# Tuning a minibinder against isopentenyl-diphosphate Delta-isomerase

The starting design is a 92-residue minibinder with three helices, set against a bacterial isopentenyl-diphosphate Delta-isomerase, possibly just one domain of the enzyme.

Target: EKIEAHEKALLHRAFSVFIFNDDGELLLQQRAVSKYHSGGLWTNTCCSHPRPGETTIDAAKRRLREEMGFETSLSKAFDFVYKSNFENGLTEHEFDHVYIGYYNGNVLPDHNEVENYAFRSLEKISEYLH

Starting design: MEEPRISFKDFFQLAIELLKRLAKDTKSRESRIRRAALFITLINMAQRRKGQKVPEADVKAIVDQILSQSGDPELVEEFERLIREYFRERRR

Predicted structure:
């Protein structure tokens, strides 16, 4: 289970951001409908991949600002290494980082990437994730 | 010889069930938020890999890594129970 530090540095990195308000609602984003793949789908606040040489925390803050128009403190909830050999013969090997933050202000989405947003309670989130 | 495999879509259903149960837990906002991040992370993985099957051990390795960081033994027990029930039902 334990992964050595230098092996983790060689993995493809990813991050996910989860922003909650004071009512405990999760900020969801809807991908711009113009996007060729997954346009119009709802997901967590944001997720992406760091640039080469960029830390995952810096990338998470940068993308949150770019996509949703705000900055807030982020704390790391957990990370994990994903390695799997799929039945189609492909192998994935990633190092994913998950961040949590809190925000109650204005959300200013970049409409080139984000169609809409919503704060939703945990009870209603399953209606959006497909 | 043949390794057991599970679809990420089936794991999607387990994660959704846990998320719905979490919505009724009013005792700790911090715990609920961290659990929500965990379950939604699993849901997102399943969505990106919809229709694919992977070795059971690979999925359990991900879950074990995340659960070991939770500090929440009741969550670990609950998730492991749901996994066992999933595989038992598939043998019917």
């Amino acid at each position: 289970e334990k992964i050595e530090a230098h092996e983790k540095a060689l993995l493809h990195r990813a991050f996910s951001v989860f922003i909650f308000n004071d009512d405990g609602e999760l900020l969801l984003q809807q991908r711009a409908v113009s996007k060729y793949h997954s346009g119009g789908l709802w997901t967590n606040t944001c997720c992406s991949h760091p640039r080469p040489g960029e830390t995952t925390i810096d990338a998470a803050k940068r993308r949150l600002r770019e996509e949703m128009g705000f900055e807030t403190s982020l704390s790391k909830a957990f990370d994990f290494v994903y390695k799997s050999n799929f039945e189609n013969g492909l192998t994935e090997h990633e190092f994913d980082h998950v961040y949590i933050g809190y925000y109650n202000g204005n959300v200013l989405p970049d409409h080139n990437e984000v169609e809409n947003y919503a704060f939703r309670s945990l009870e209603k989130i399953s209606e959006y994730l497909h | 010889m043949e390794e057991p495999r599970i679809s990420f879509k089936d794991f999607f259903q387990l994660a959704i069930e846990l998320l719905k149960r979490l919505a009724k837990d009013t005792k700790s906002r911090e715990s609920r938020i961290r659990r929500a991040a965990l379950f939604i992370t699993l849901i997102n993985m399943a969505q990106r890999r919809k229709g694919q099957k992977v070795p059971e051990a690979d999925v359990k390795a991900i879950v074990d890594q995340i659960l070991s960081q939770s500090g929440d033994p009741e969550l670990v027990e609950e998730f492991e129970r749901l996994i066992r029930e999933y595989f038992r039902e598939r043998r019917r």

Binder helix 2 lies across the target's strands, over F18, F20, F78, F80 and I100. Helix 1 meets the target helix carrying L122, I125 and L129, helix 3 follows the target strand from F78 to S84, and the loop before helix 3 reaches target F86.

All structures and binding effects here are model predictions, and experiments might disagree. Each trial mutates the template, the best design so far. Residues belong to the binder unless marked as the target's.

## Trial 1: L22I, I33L, Q69R

L22 rests on target L122, I33 on target F20, I100 and Y102, and Q69 on target F78 while hydrogen bonding to the target D79 backbone. The variant's predicted interaction loses strength against the template.

I22 has no steady contact, and L33 misses target I100. R69 forms a salt bridge with target D79 but sits near the like-charged target K8. Poorer packing and repulsion may offset the bridge.

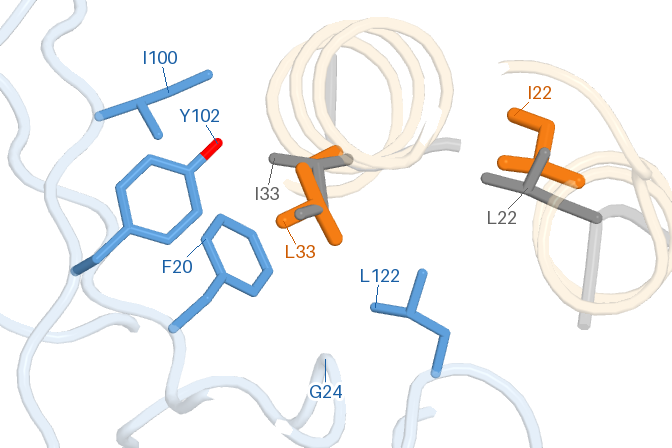
I33L and L22I with target F20, I100, Y102 and L122; old side chains are gray, new ones orange and target residues blue. These views use one predicted model apiece and draw its polar contacts as dashes; the discussion ignores those that don't recur across predictions.

## Trial 2: L22S, R29Y, A36E

L22 and A36 both touch target L122, while R29 grazes target D22 to G24. This set is worth a look, because it is predicted to impair binding severely.

Y29 finds target Y102, but S22 loses contact and E36 lies on target F20. A carboxylate against a hydrophobic surface is a plausible cost.

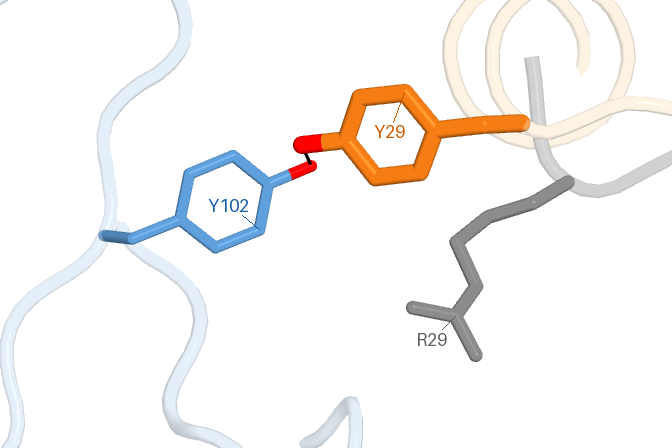
R29Y beside target Y102, with the old binder overlaid on the new pose.

## Trial 3: R5K, L19A, N44F, I62K

R5 hydrogen bonds to the target N85 backbone, and binder N44 to target N44. L19 touches target I125, and I62 target F80 and Y82. Once these mutations are in, expected affinity is far lower.

No reliable placement emerges, so the contacts cannot explain it. Shrinking one hydrophobic side chain and charging another could both contribute.

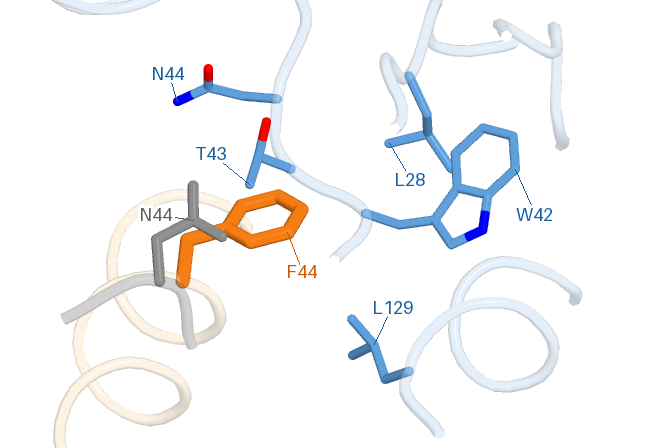
Binder N44F near target W42, T43, N44 and L129.

## Trial 4: L19W, E30Y, I43V

L19 sits against target I125 and I43 against target L129, while E30 brushes target Y102. The modelled interaction is weaker than the template's.

V43 keeps its partner, Y30 finds none, and W19 moves to target L122. The bulky indole may shift helix 1, as A23 also leaves target E123.

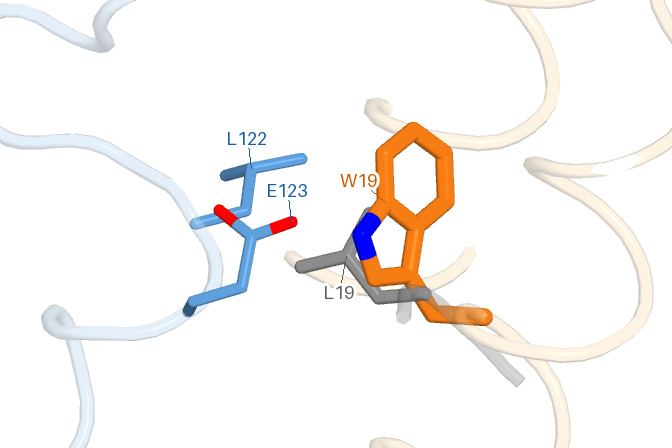
L19W with target L122 and E123, the old binder superimposed on the new pose.

## Trial 5: L22R, A23K, K50N

L22 contacts target L122, A23 contacts target E123, and K50 skims target H130. These changes are predicted to impair binding greatly.

R22 and N50 have no steady partners, and K23 hardly reaches target E123 despite their opposite charges. Long, charged side chains seem to fit this face of helix 1 poorly.

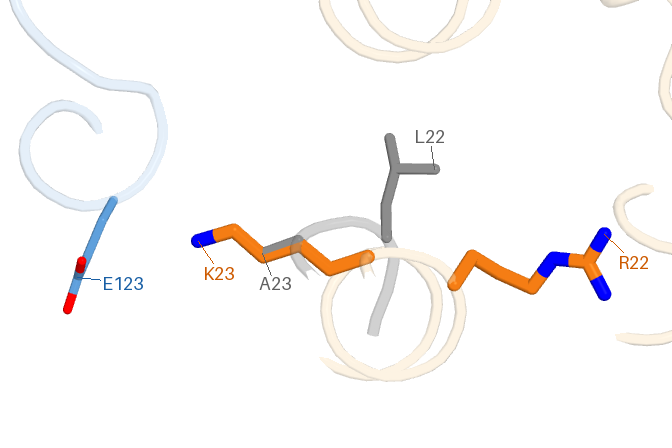
A23K and L22R near target E123, with the old binder overlaid on the new pose.

## Trial 6: F8Y, E30D, D64S

F8 nestles against target Y82 and F86, E30 is at the fringe of target Y102, and D64 has no regular partner. With these mutations, computed affinity is much lower.

D30 hydrogen bonds to target Y102 and S64 stays unengaged, but Y8 loses its aromatic neighbors. The binder's N44 also loses its hydrogen bond, so the cost may be spread around.

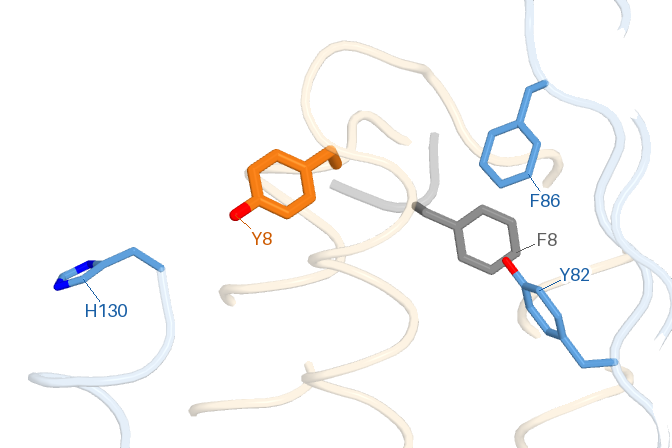
F8Y with target Y82, F86 and H130.

## Trial 7: R29H, E30M, Q47H

R29 and E30 lightly touch the target near G24 and Y102, respectively, and Q47 hydrogen bonds to the target H130 backbone. The predicted interaction loses a great deal of strength.

H29 and M30 remain marginal, while H47 lies against target H130 and bonds to the backbone of target L129 and H130. These contacts do not explain the drop.

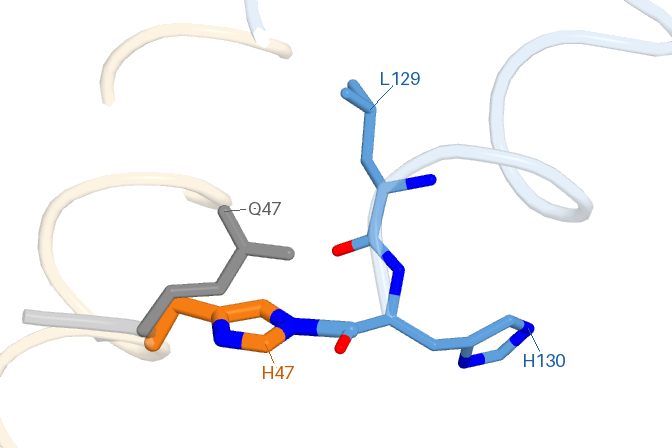
Q47H beside target L129 and H130.

## Trial 8: F8Y, K20L, I40V, Q52V

F8 touches target Y82 and F86, K20 target S126, I40 target F18, I125 and L129, and Q52 target F86. This combination is predicted to impair binding sharply.

L20 shifts to target E123, V40 sits on target F18 and L26, and Y8 and V52 are disengaged. Both F8Y variants lose heavily, which casts suspicion on the added hydroxyl without isolating it.

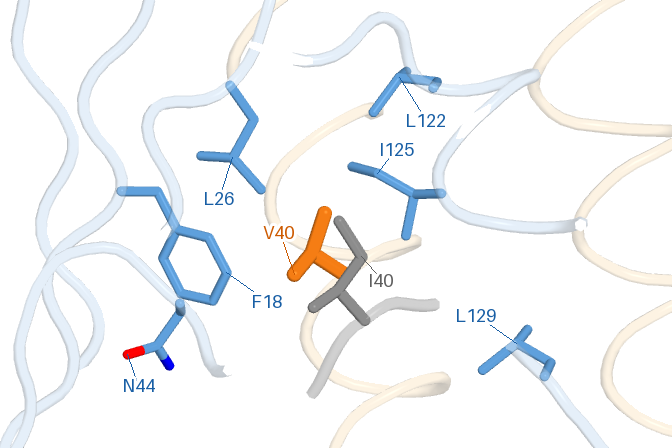
I40V among target F18, L26, I125 and L129.

## Trial 9: I33T, A37F, Q52M

I33 covers target F20, I100 and Y102, A37 faces target F18 and I100, and Q52 touches target F86. Once these are swapped, expected affinity is far lower.

T33 keeps only target F20, and M52 retains target F86. F37 spreads onto target F20, A77 and F78, yet R34 loses target A77 and I40 loses target L129. The large ring may wedge helix 2 out of position.

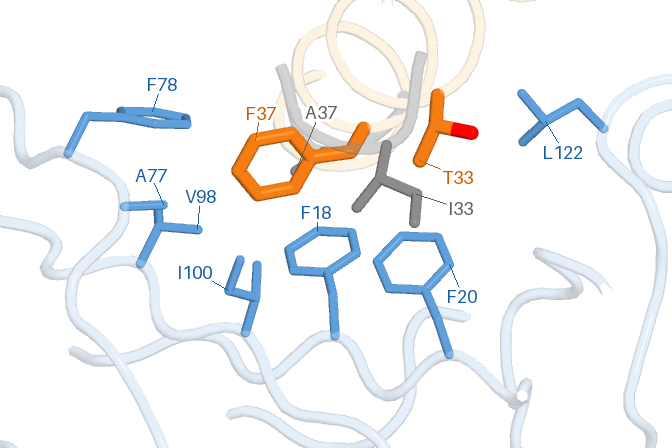
A37F and I33T against target F18, F20, F78 and I100.

## Trial 10: R34Y, A36T, I40V, Q47R

R34 touches target A77 and bonds to its backbone, A36 meets target L122, I40 meets target F18, I125 and L129, and Q47 bonds to the target H130 backbone. The predicted interaction gains strength, and this variant becomes the template.

Y34 lies on target A77 and F78, T36 adds target F20, and V40 keeps target F18 and L129. R47 rests on target L129 and bonds to the backbone of target W42 and H130, while R48 gains a salt bridge with target E92. Helix 2 probably seats better, though no single mutation can take the credit.

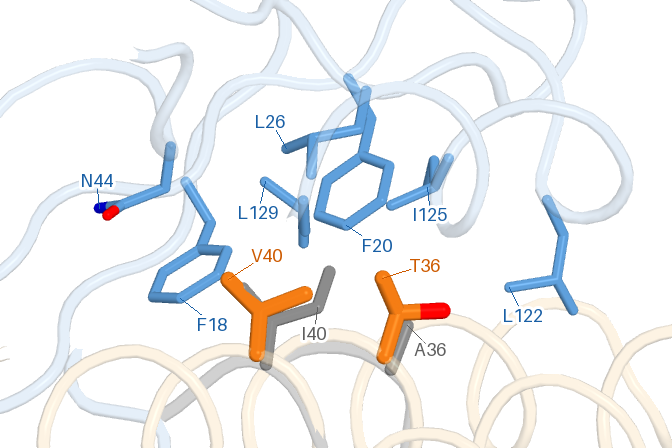
I40V and A36T with target F18, F20, L122 and L129.

## Trial 11: I16V, K20Y, L38F

I16 and K20 both lean on target S126, and L38 on target F78. The trio is predicted to impair binding.

V16 and F38 keep their partners, and Y20 touches target E123 and hydrogen bonds to target S126. However, A37 leaves target F78 and R48 loses its bridge to target E92, suggesting that the added rings disturb the fit.

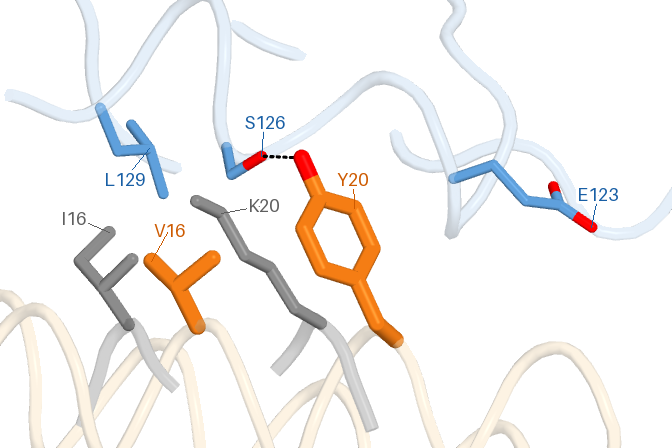
K20Y and I16V near target E123, S126 and L129.

## Trial 12: L38F, R48P, Q52F, Q65L

L38 touches target F78, and Q52 target F86. R48 forms salt bridges with target E92 and E94, while Q65 touches target F80 and bonds to the target V81 backbone. With these mutations, modelled affinity is far lower.

The binder has no dependable pose. Proline is the natural suspect, since it removes the charge and tends to break helices.

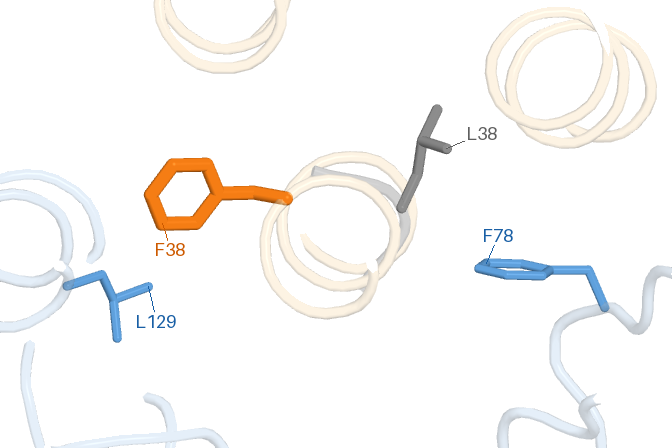
L38F with target F78 and L129, the variant overlaid on the template's pose.

## Trial 13: M45A, K53Y, V54W, Q69Y

M45 lies on target F80 and Y82, K53 on target E87, and V54 on target F86. Q69 touches target F78 and bonds to the target D79 backbone. The predicted interaction roughly keeps its strength, and the template stays.

A45 retains only target Y82, and Y53 and W54 make little or no contact. Y69 preserves the old interactions and also packs against target D79, perhaps balancing the losses.

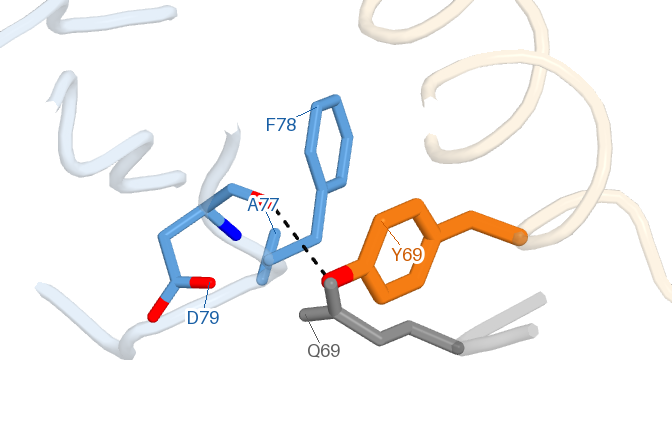
Q69Y beside target A77, F78 and D79.

## Trial 14: F12A, I16E, N44M

F12 covers target L129 and H130, I16 touches target S126, and binder N44 hydrogen bonds to target T43 and N44. These mutations are predicted to weaken binding.

A12 keeps only target L129, E16 bonds to target S126 but lies against the acidic target E123, and M44 turns to target Y82. Lost packing, charge repulsion and missing hydrogen bonds at position 44 are all plausible costs.

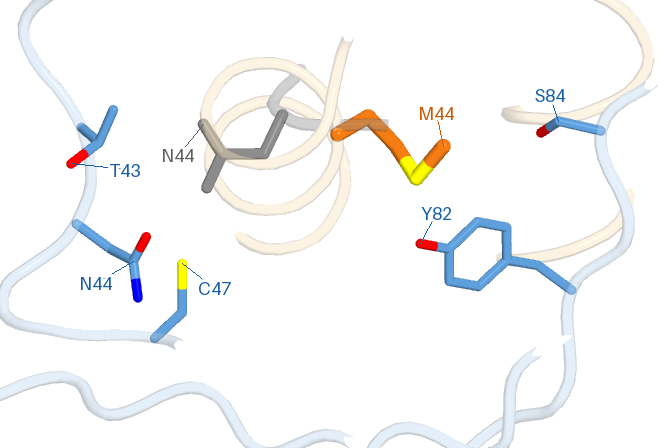
Binder N44M with target T43, N44 and Y82.

## Trial 15: A37V, R49Q, Q52S, P55A

A37 faces target F18 and F78. R49 touches target Y82 and F86, hydrogen bonds to the former and forms a salt bridge with target E92. Q52 meets target F86, and P55 grazes target S84 and N85. Once these change, expected affinity is lower.

V37 adds target F20 and I100, but Q49 only bonds to target S84, and S52 and A55 lose contact. Giving up arginine's reach and charge may outweigh the extra packing.

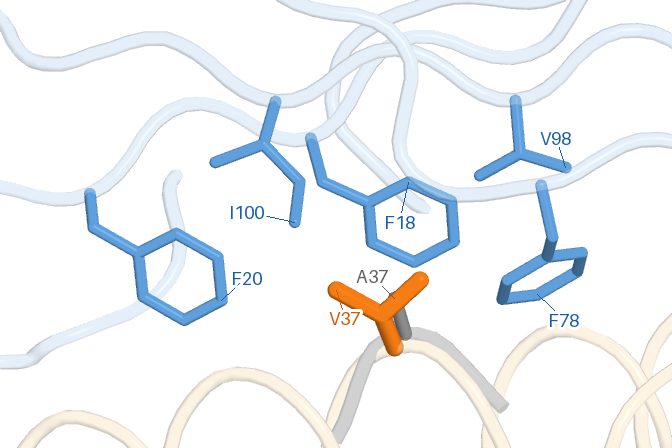
A37V among target F18, F20, F78 and I100.

## Trial 16: A23N, Y34M, V40I, R47S

A23 touches target L122 and E123, Y34 target A77 and F78, and V40 target F18 and L129. R47 touches target L129 and bonds to the backbone of target W42 and H130. The computed interaction loses much of its strength.

N23 keeps only target L122, M34 holds its partners, and I40 trades target L129 for I125. S47 makes no steady contact, probably being too short to reach the backbone.

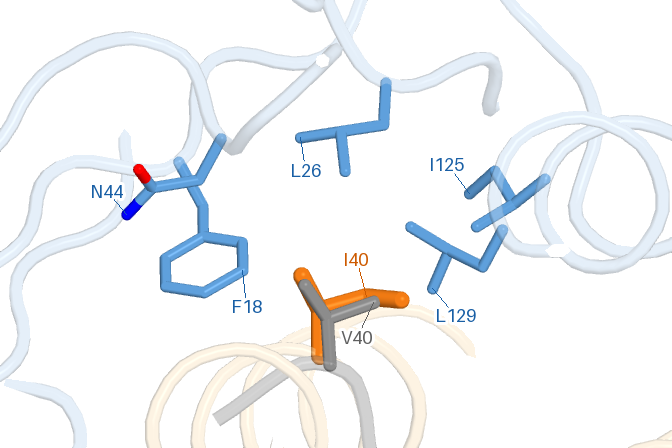
V40I with target F18, I125 and L129.

## Trial 17: I33D, R49A, V54I, Q69S

I33 sits on target F20, I100 and Y102, and R49 engages target Y82, F86 and E92. V54 touches target F86, and Q69 target F78 and the target D79 backbone. This group is predicted to impair binding severely.

D33 leaves target I100 but hydrogen bonds to target Y102, and I54 makes only glancing contact. A49 keeps just target F86, while S69 bonds to target D79 but leaves target F78. The lost arginine is again a candidate cause.

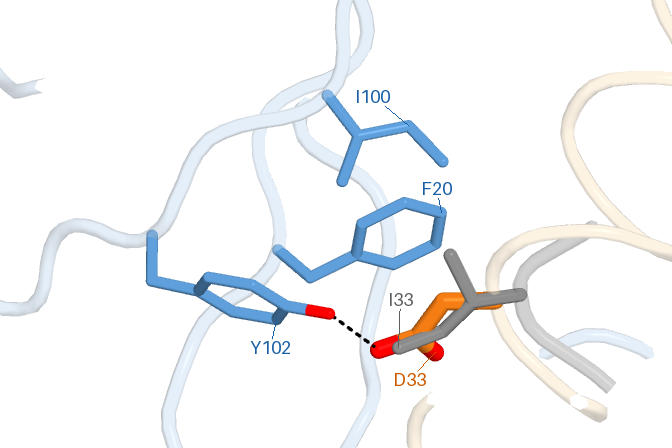
I33D with target F20, I100 and Y102.

## Trial 18: T41A, R49I, K53H

T41 rests on target F78 and F80, R49 engages target Y82, F86 and E92, and K53 touches target E87. With these mutations, predicted affinity is much lower.

H53 bonds to target E87, but A41 and M45 both leave target F80. I49 keeps its aromatic neighbors without the polar links, suggesting that packing alone does not replace arginine here.

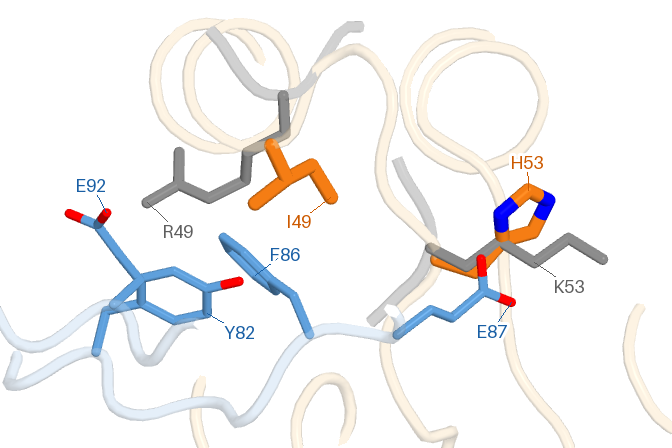
R49I and K53H near target Y82, F86, E87 and E92.

## Trial 19: I33D, V54I, I66V

I33 lies on target F20, I100 and Y102, V54 on target F86, and I66 on target F78 and F80. The modelled interaction gains strength, and this variant becomes the template.

D33 stays against target F20 and Y102 and hydrogen bonds to the tyrosine. I54 has no steady contact, V66 keeps target F80, and helix 1 shifts its contacts, with I16 reaching target I125. I33D and V54I also appear in trial 17, so the difference lies in keeping R49 and Q69, adding I66V, or both.

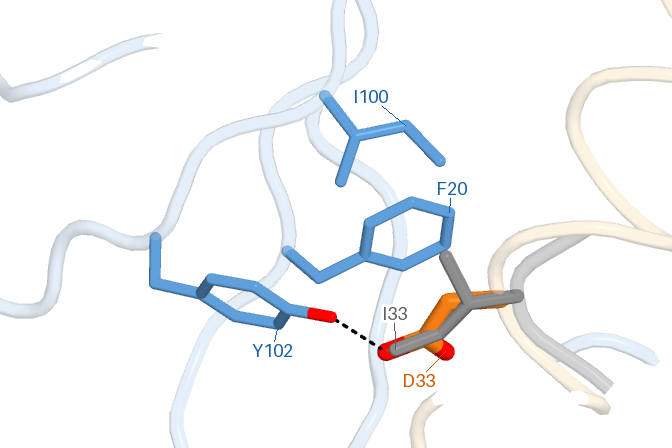
I33D beside target F20, I100 and Y102.

## The best design

The trial 19 variant is the best overall, with a confidently modelled interface and far better predicted binding than the start. It carries R34Y, A36T, I40V and Q47R from trial 10, plus I33D, V54I and I66V.

Final design: MEEPRISFKDFFQLAIELLKRLAKDTKSRESRDYRTALFVTLINMARRRKGQKIPEADVKAIVDQVLSQSGDPELVEEFERLIREYFRERRR

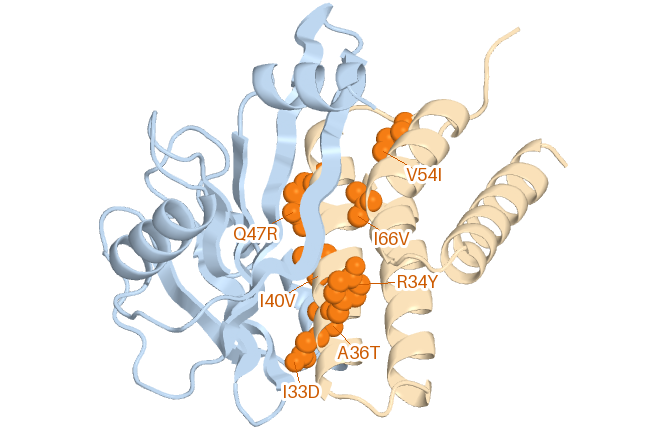
The final complex, with the target pale blue, the binder pale orange and side chains that differ from the start as orange spheres.

## What this target wants

The predictions favor a helix 2 with compact side chains at its center: T36, A37, V40 and T41 over target F18, F20, F78, F80 and L129. Y34 and L38 flank them on target F78, and D33 offers target Y102 a hydrogen bond. Farther along, they favor asparagine at 44, bonding to target N44, and arginines at 47 to 49. R47 reaches the target backbone, R48 pairs with target E92 and E94, and R49 contacts target S84 and F86.

On helix 1, they favor hydrophobic F8, F12, I16 and L19 along the target stretch from L122 to H130. On helix 3, Q65, V66 and Q69 cover the target strand around F80.

Variants fare worse in prediction with tyrosine at 8, larger residues at 37 or proline at 48, or with L19, L22, N44 or R49 replaced. Since mutations always come in groups, these are trends, and extra contacts at one position often fail to improve the whole design.